# Substitutions in a nanobody modelled against ribonuclease P protein

The starting design is a 113-residue nanobody modelled across the helices and a loop of the ribonuclease P protein component from Rippkaea orientalis. All structures and binding effects described here come from prediction, not experiment.

Target: MGLPKLNRLKSPREFQAVYQRGQRYQSDRLVLRVLWITDKTSNPAPTQFGIAISQKVSKKAVVRNRLKRQIKGAIRVLLPFIAPGAKIVISVRGNVSECQYEHFLRELKKLLIKAKIIYGHTREYFL

Starting nanobody: DVQLVESGGGLVQPGGSLRLSCAASESISSIDFMAWYRQGPGEQRELVAVIFGSTRTHYADSVKGRFTISRDNAKNMVYLLMSNLRPEDTAVYYCNRLGEDPWGQGTQVTVSS

Co-folded model of the target and the binder:
């Protein structure tokens, strides 16, 4: 199951813009690059995601495609909480050949919160 | 690992109500996501409700308007209030940190006349 079409980065030009101008956030296995789109029209566009897995990670397409599916699954679960208005490229780092969906979900949750892509209303946990 | 123990299930008539409880072995105040899942006989486990922080919630379409997720960080509890129950709500219900291991044993809800 892939991401909804409105949530997909589509062109090499969009990927390049995120690589060049996006802010970088990293964890043990994931790198997020986040580019906020500052269009002041009435509605910001849904946040779009691209997943880039280098042949340096694995030369086998079946492995790279499995990793992409696992990361997409984690994004899909989080979509209801994701703020609009960004373009995000997710890549992998470190040794990910043995990583499973749960590892990506844990790290992605933390990175998206740190990048303020997922956030709640103003509140205090320790009143 | 945080252990999660579900309770509050049982046999209920259609249209009835139940409140499920989830007791955590450690403080949950720093845990961003808590969720309820359910699994019917022969089915895959499905996400029912999610709470992020204390106020942001999301529900599966099949339960929207009937179920309410909440959390009480002081008591280390997560709740699922289920109203207007239907036979198709029959399932084992699980409390979980939104897809992370470990999973508890769950609590059985059976809606039957």
């Amino acid at each position: 199951m892939g991401l909804p079409k409105l949530n997909r980065l589509k062109s090499p030009r969009e990927f390049q813009a995120v690589y060049q101008r996006g802010q970088r956030y990293q964890s043990d296995r994931l790198v997020l690059r986040v580019l906020w789109i500052t269009d002041k029209t009435s509605n910001p566009a849904p946040t779009q995601f691209g997943i880039a897995i280098s042949q340096k990670v694995s030369k086998k397409a079946v492995v790279r495609n499995r990793l992409k599916r696992q990361i997409k699954g984690a994004i899909r679960v989080l979509l209801p909480f994701i703020a609009p208005g960004a373009k995000i490229v997710i890549s992998v780092r470190g040794n990910v050949s043995e990583c499973q969906y749960e590892h990506f979900l844990r790290e992605l949750k933390k990175l998206l919160i740190k990048a303020k892509i997922i956030y709640g209303h103003t509140r205090e946990y320790f009143l | 690992d945080v252990q999660l123990v579900e309770s509050g299930g049982g046999l209920v008539q259609p249209g009835g109500s139940l409140r499920l409880s989830c007791a955590a072995s450690e403080s949950i105040s720093s845990i961003d996501f808590m969720a309820w899942y359910r699994q019917g006989p022969g089915e895959q486990r499905e996400l029912v409700a999610v709470i992020f922080g204390s106020t942001r919630t999301h529900y599966a379409d099949s339960v929207k308007g009937r179920f309410t997720i909440s959390r009480d960080n002081a008591k280390n509890m997560v709740y699922l209030l289920m109203s207007n129950l239907r036979p198709e709500d029959t399932a084992v219900y699980y409390c979980n940190r939104l897809g992370e291991d470990p999973w508890g044993q769950g609590t059985q809800v059976t809606v039957s006349s």

Numbering runs sequentially along each chain, not by an antibody scheme. The nanobody's CDR1 and CDR2 gather around target Phe81, touching it through Phe33, Val50, Phe52, Arg56 and His58. CDR3 meets target Lys109 through Arg97, Leu98 and Glu100. Headings name nanobody residues, and each mutant is built on and compared with the best design so far.

## Leucine in place of Phe33, isoleucine in place of Val50

This mutant is predicted to diminish binding sharply and has no reliable pose. Phe33 originally packs against target Leu78, Phe81, Lys109 and Ile118, and Val50 against Phe81. Losing the ring or adding bulk may spoil this hydrophobic fit.

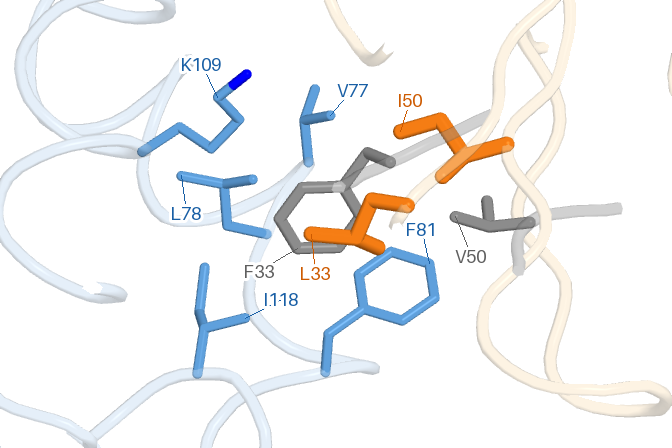
Leucine at 33 and isoleucine at 50 near target Leu78, Phe81 and Ile118, with old side chains gray, new ones orange and target residues blue. Here and below, any dashes link polar atoms that lie close in one sampled model; the text follows the consensus of the predictions, so the two can differ.

## Methionine in place of Phe33, leucine in place of Ser54

The pair is computed to be highly unfavorable, leaving the placement uncertain. Ser54 has no steady target contact to lose, so suspicion falls on flexible methionine replacing a flat ring.

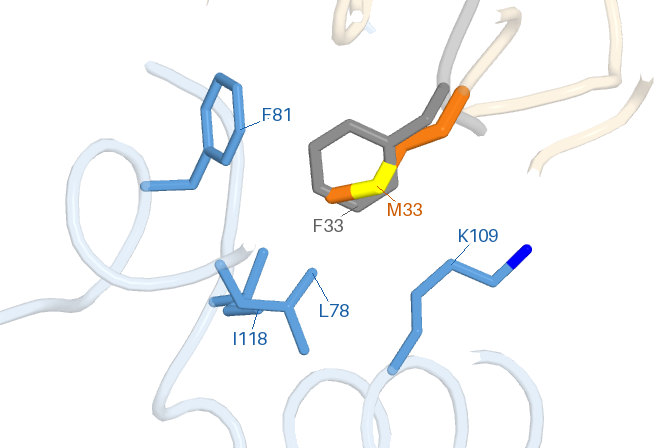
Methionine at 33 near target Leu78, Phe81, Lys109 and Ile118.

## Alanine in place of Gly53, aspartate in place of Arg97

These substitutions are predicted to be deleterious. Ala53 grazes target Gly120, while Asp97 keeps the backbone hydrogen bond to target Lys109 and adds a salt bridge. These gains do not explain the decline.

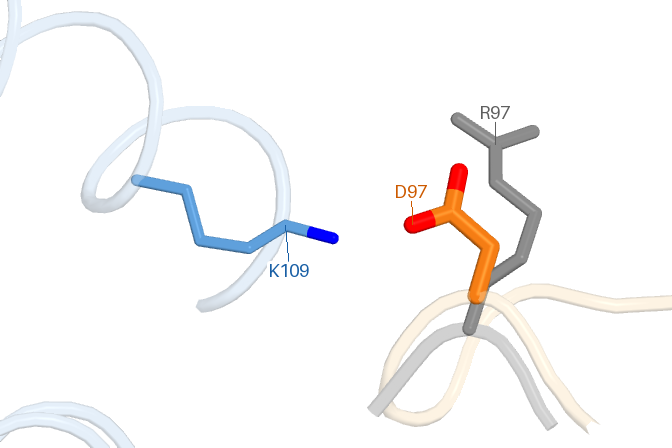
Aspartate at 97 beside target Lys109.

## Aspartate in place of Phe33, histidine in place of Gly99

A large loss of binding is predicted, with no dependable pose. Aspartate brings charge to a largely hydrophobic patch, and histidine may crowd the spot where Gly99 brushes target Glu102 and Leu105.

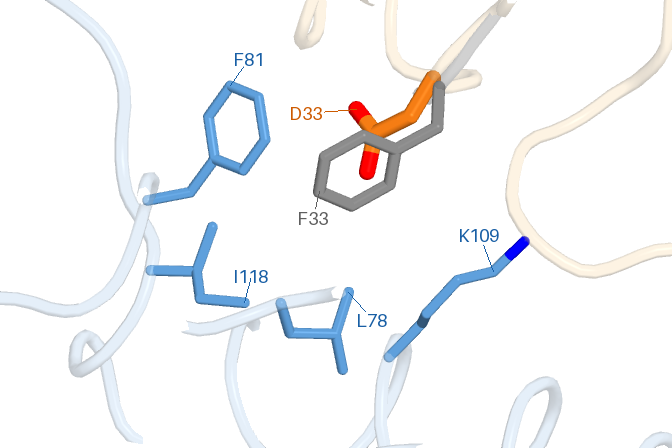
Aspartate at 33, overlaid on the earlier pose, near target Leu78, Phe81 and Ile118.

## Phenylalanine in place of Val50, methionine in place of Leu98

This combination is computed to be strongly unfavorable and cannot be placed confidently. A ring may not fit where Val50 meets target Phe81, and methionine may disturb Leu98's packing against target Val77 and Lys109.

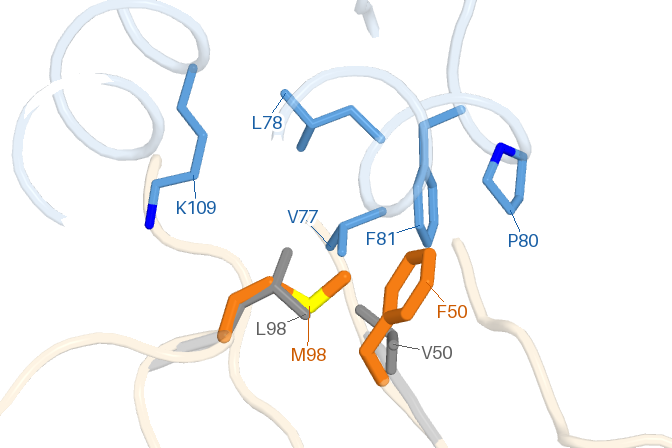
Phenylalanine at 50 and methionine at 98, overlaid on the earlier pose, near target Val77, Phe81 and Lys109.

## Tryptophan in place of both Arg56 and Arg97

The mutant is predicted to be severely deleterious, and its pose is unresolved. The arginines originally hydrogen-bond to the backbone of target Phe81 and, through residue 97's backbone, to target Lys109. Rigid indoles may obstruct either approach.

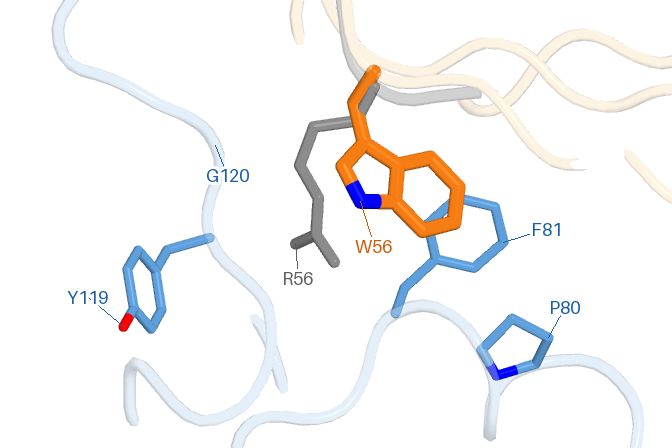
Tryptophan at 56, overlaid on the earlier pose, near target Pro80, Phe81 and Tyr119.

## Glutamate in place of Arg97, glutamine in place of Leu98

Together these are predicted to diminish binding greatly, and no trustworthy pose emerges. Glutamate could complement target Lys109, but polar glutamine may be a poor partner for target Val77, which Leu98 covers.

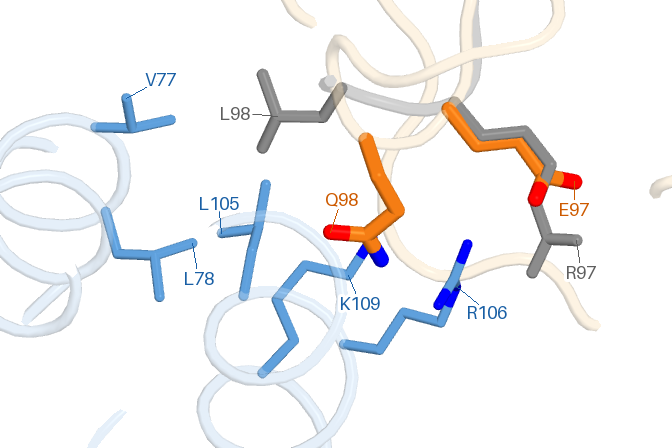
Glutamate at 97 and glutamine at 98, overlaid on the earlier pose, near target Val77 and Lys109.

## Leucine in place of Phe52, lysine in place of Glu100

The computed effect is very unfavorable, with no settled pose. Phe52 originally packs on target Phe81 and Ile118 through Gly120, and Glu100 forms a salt bridge with target Lys109. The charge reversal plausibly turns attraction into repulsion.

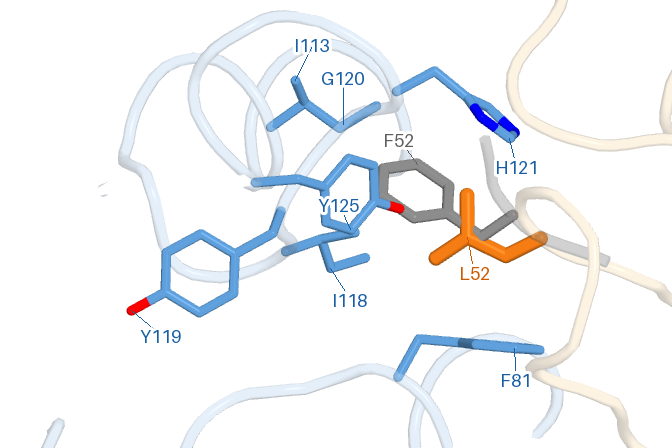
Leucine at 52 near target Phe81, Ile118, Tyr119 and Gly120.

## Serine in place of Asp32, asparagine in place of Phe52

This mutant is predicted to boost binding and becomes the best design so far. Position 32 trades packing on target Ile113 for packing and a hydrogen bond with target His121. Asn52 retains only the Phe81 contact.

The pose shifts: Arg56 reaches target Tyr119, and His58 exchanges target Pro80 for Val77. The smaller side chains may let the nanobody settle differently, though neither is tested alone.

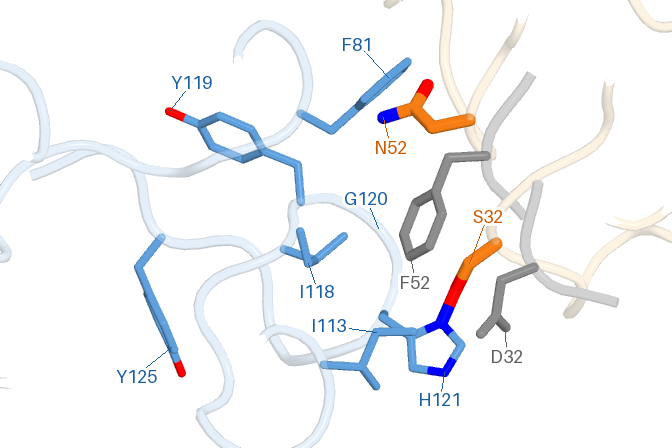
Serine at 32 and asparagine at 52 near target Phe81, Ile113 and His121.

## Glutamine in place of both Arg97 and Glu100

Both changes together are predicted to be highly deleterious, leaving no credible pose. Residue 97's backbone bond to target Lys109 could survive in principle, but neutral glutamine cannot reproduce Glu100's salt bridge.

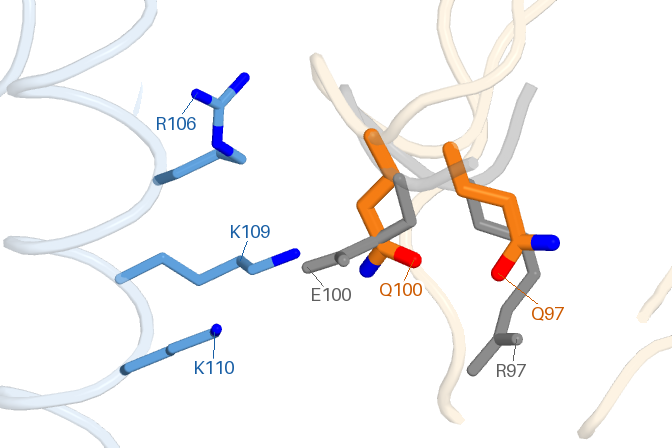
Glutamines at 97 and 100 near target Arg106, Lys109 and Lys110.

## Phenylalanine in place of Arg56, arginine in place of His58

Predicted binding diminishes steeply, and the placement is doubtful. Arg56 previously bonds to the backbone of target Pro80, which a phenyl ring cannot do. Arginine may also suit target Val77 and Phe81 less well than His58's ring.

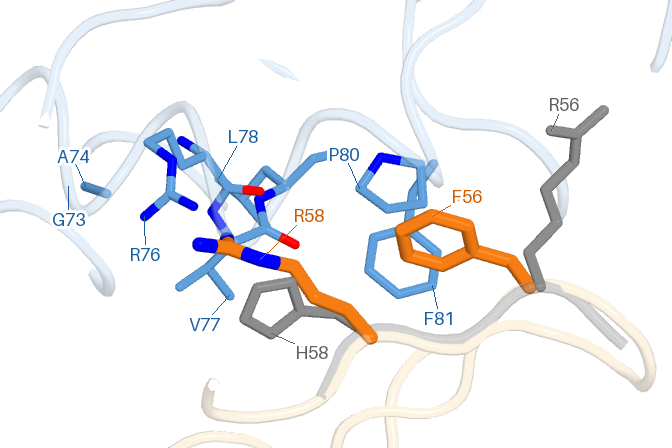
Phenylalanine at 56 and arginine at 58, overlaid on the earlier pose, near target Val77, Pro80 and Phe81.

## Leucine in place of Ile51, tyrosine in place of Arg56

This pairing is computed to be very unfavorable and yields no reliable pose. Ile51 only skims target Phe81, so the likelier cause is losing Arg56, which contacts target Pro80, Phe81 and Tyr119.

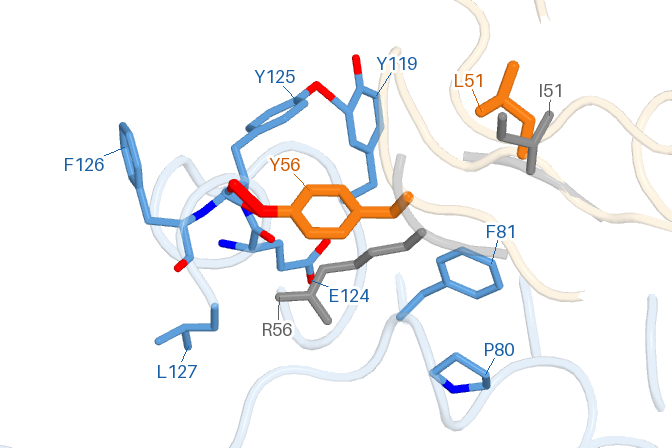
Leucine at 51 and tyrosine at 56 near target Pro80, Phe81 and Tyr119.

## Arginine in place of Ser32, tyrosine in place of Phe33

The prediction is strongly deleterious, with the pose undetermined. Arginine may be too long for Ser32's bond to target His121, and tyrosine's hydroxyl may fit poorly in Phe33's hydrophobic surroundings.

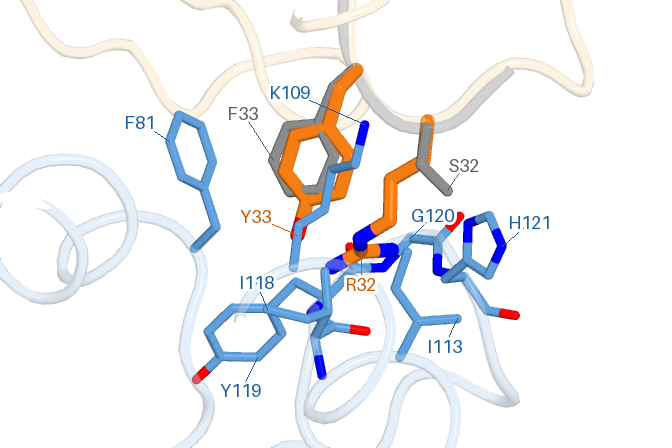
Arginine at 32 and tyrosine at 33, overlaid on the earlier pose, near target Phe81, Ile118 and His121.

## Leucine in place of Ile51, glutamate in place of Thr57

These substitutions are predicted to be beneficial and are carried forward. Both old residues graze target Phe81, and neither replacement holds a steady contact, so the benefit is probably indirect.

In the shifted pose, His58 regains target Pro80 and Leu98 packs on target Val77. Ser32 now bonds to the backbone of target His121 and no longer packs on it, while Arg56 loses its bond to Pro80.

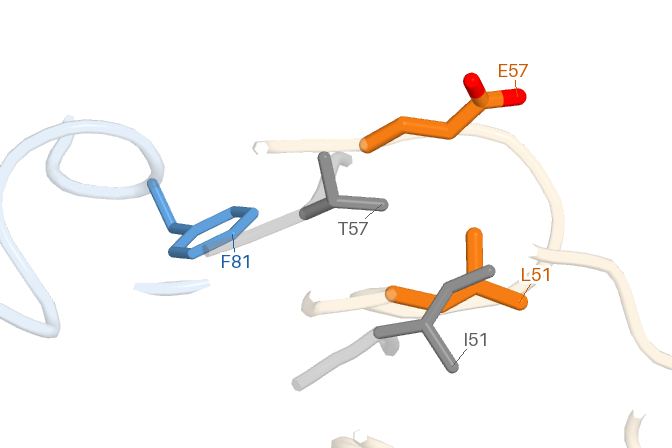
Leucine at 51 and glutamate at 57 with target Phe81.

## Tyrosine in place of His58, alanine in place of Gly99

The mutant is computed to be favorable and becomes the best design so far. Tyr58 adds target Val77 to histidine's contacts with Pro80 and Phe81. Ala99 trades glycine's backbone bond to target Arg106 for packing on Glu102, Leu105 and Arg106. The larger ring and added methyl plausibly fill space against the helices.

The pose shifts again. Arg56 recovers its bond to target Pro80 and Ser54 meets target Tyr119, while Ser32 releases His121 and Leu98 leaves Val77.

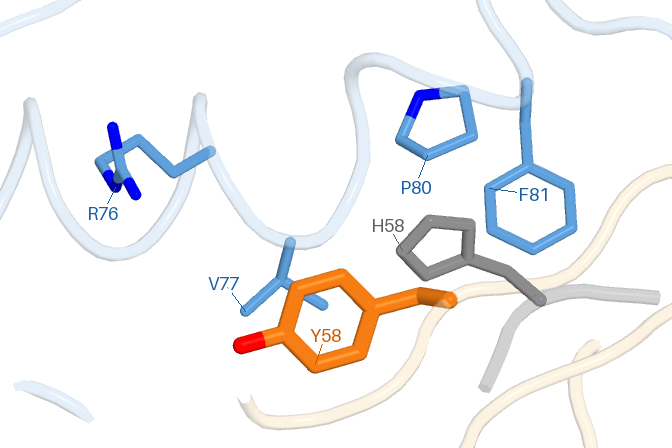
Tyrosine at 58 near target Val77, Pro80 and Phe81.

## Phenylalanine in place of Asn52, glutamine in place of Ser54

This pair is predicted to diminish binding greatly. Phe52 packs on target Phe81, Ile118 and Tyr119 but forfeits asparagine's bond to the Tyr119 backbone. Gln54 loses serine's packing on Tyr119 and Gly120, and Arg56 lets go of target Pro80 and Tyr119. Bulk here seems to disrupt the neighboring contacts.

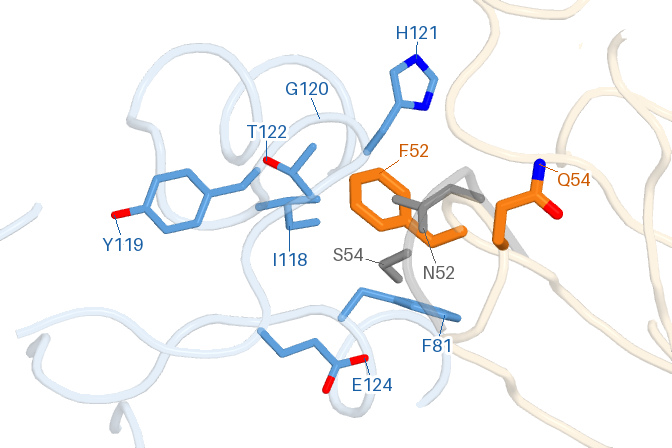
Phenylalanine at 52 and glutamine at 54 near target Phe81, Tyr119 and Gly120.

## Isoleucine in place of Ser30, aspartate in place of Ala99

The outcome is computed to be unfavorable. Ile30 loses serine's hydrogen bond to the backbone of target Gly120. Asp99 gains a backbone bond to target Arg106 but packs only on Glu102, whose like charge may repel it.

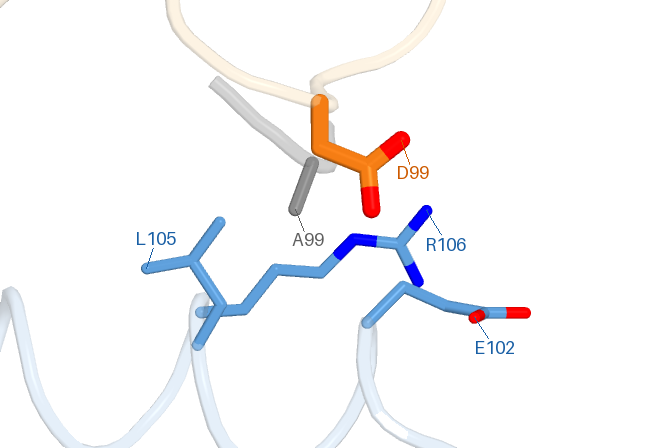
Aspartate at 99 near target Glu102, Leu105 and Arg106.

## The final design

The overall best carries Ser32, Leu51, Asn52, Glu57, Tyr58 and Ala99. It is predicted to bind far better than the start, with a confidently modelled interface.

Final nanobody: DVQLVESGGGLVQPGGSLRLSCAASESISSISFMAWYRQGPGEQRELVAVLNGSTREYYADSVKGRFTISRDNAKNMVYLLMSNLRPEDTAVYYCNRLAEDPWGQGTQVTVSS

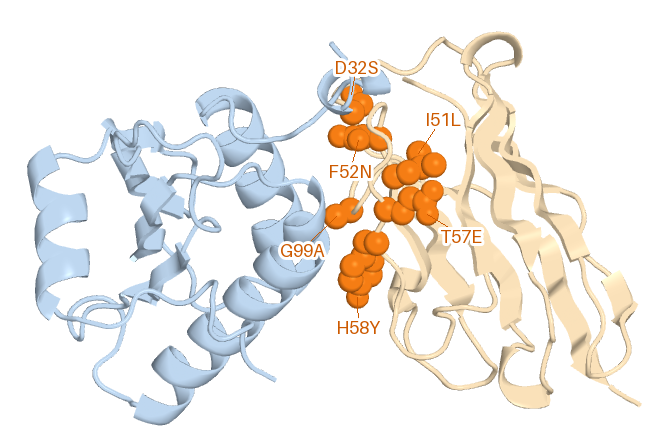
The final complex, with the target pale blue, the nanobody pale orange and substituted side chains as orange spheres.

Because every mutant pairs two substitutions, individual preferences remain inferences. Around target Phe81, the predictions favor hydrophobic packing from Phe33, Val50 and Tyr58, with Arg56 bonding to the backbone of target Pro80. Along target Tyr119 and Gly120, they favor small polar side chains: Ser30, Asn52 and Ser54. On the helix bearing target Lys109, they favor backbone bonds from Arg97 and Leu98, a compact Ala99 and a negative charge at 100.

The predictions argue against replacing Phe33, enlarging Val50, putting aromatics at 56, crowding positions 52 and 54, or removing Glu100's charge.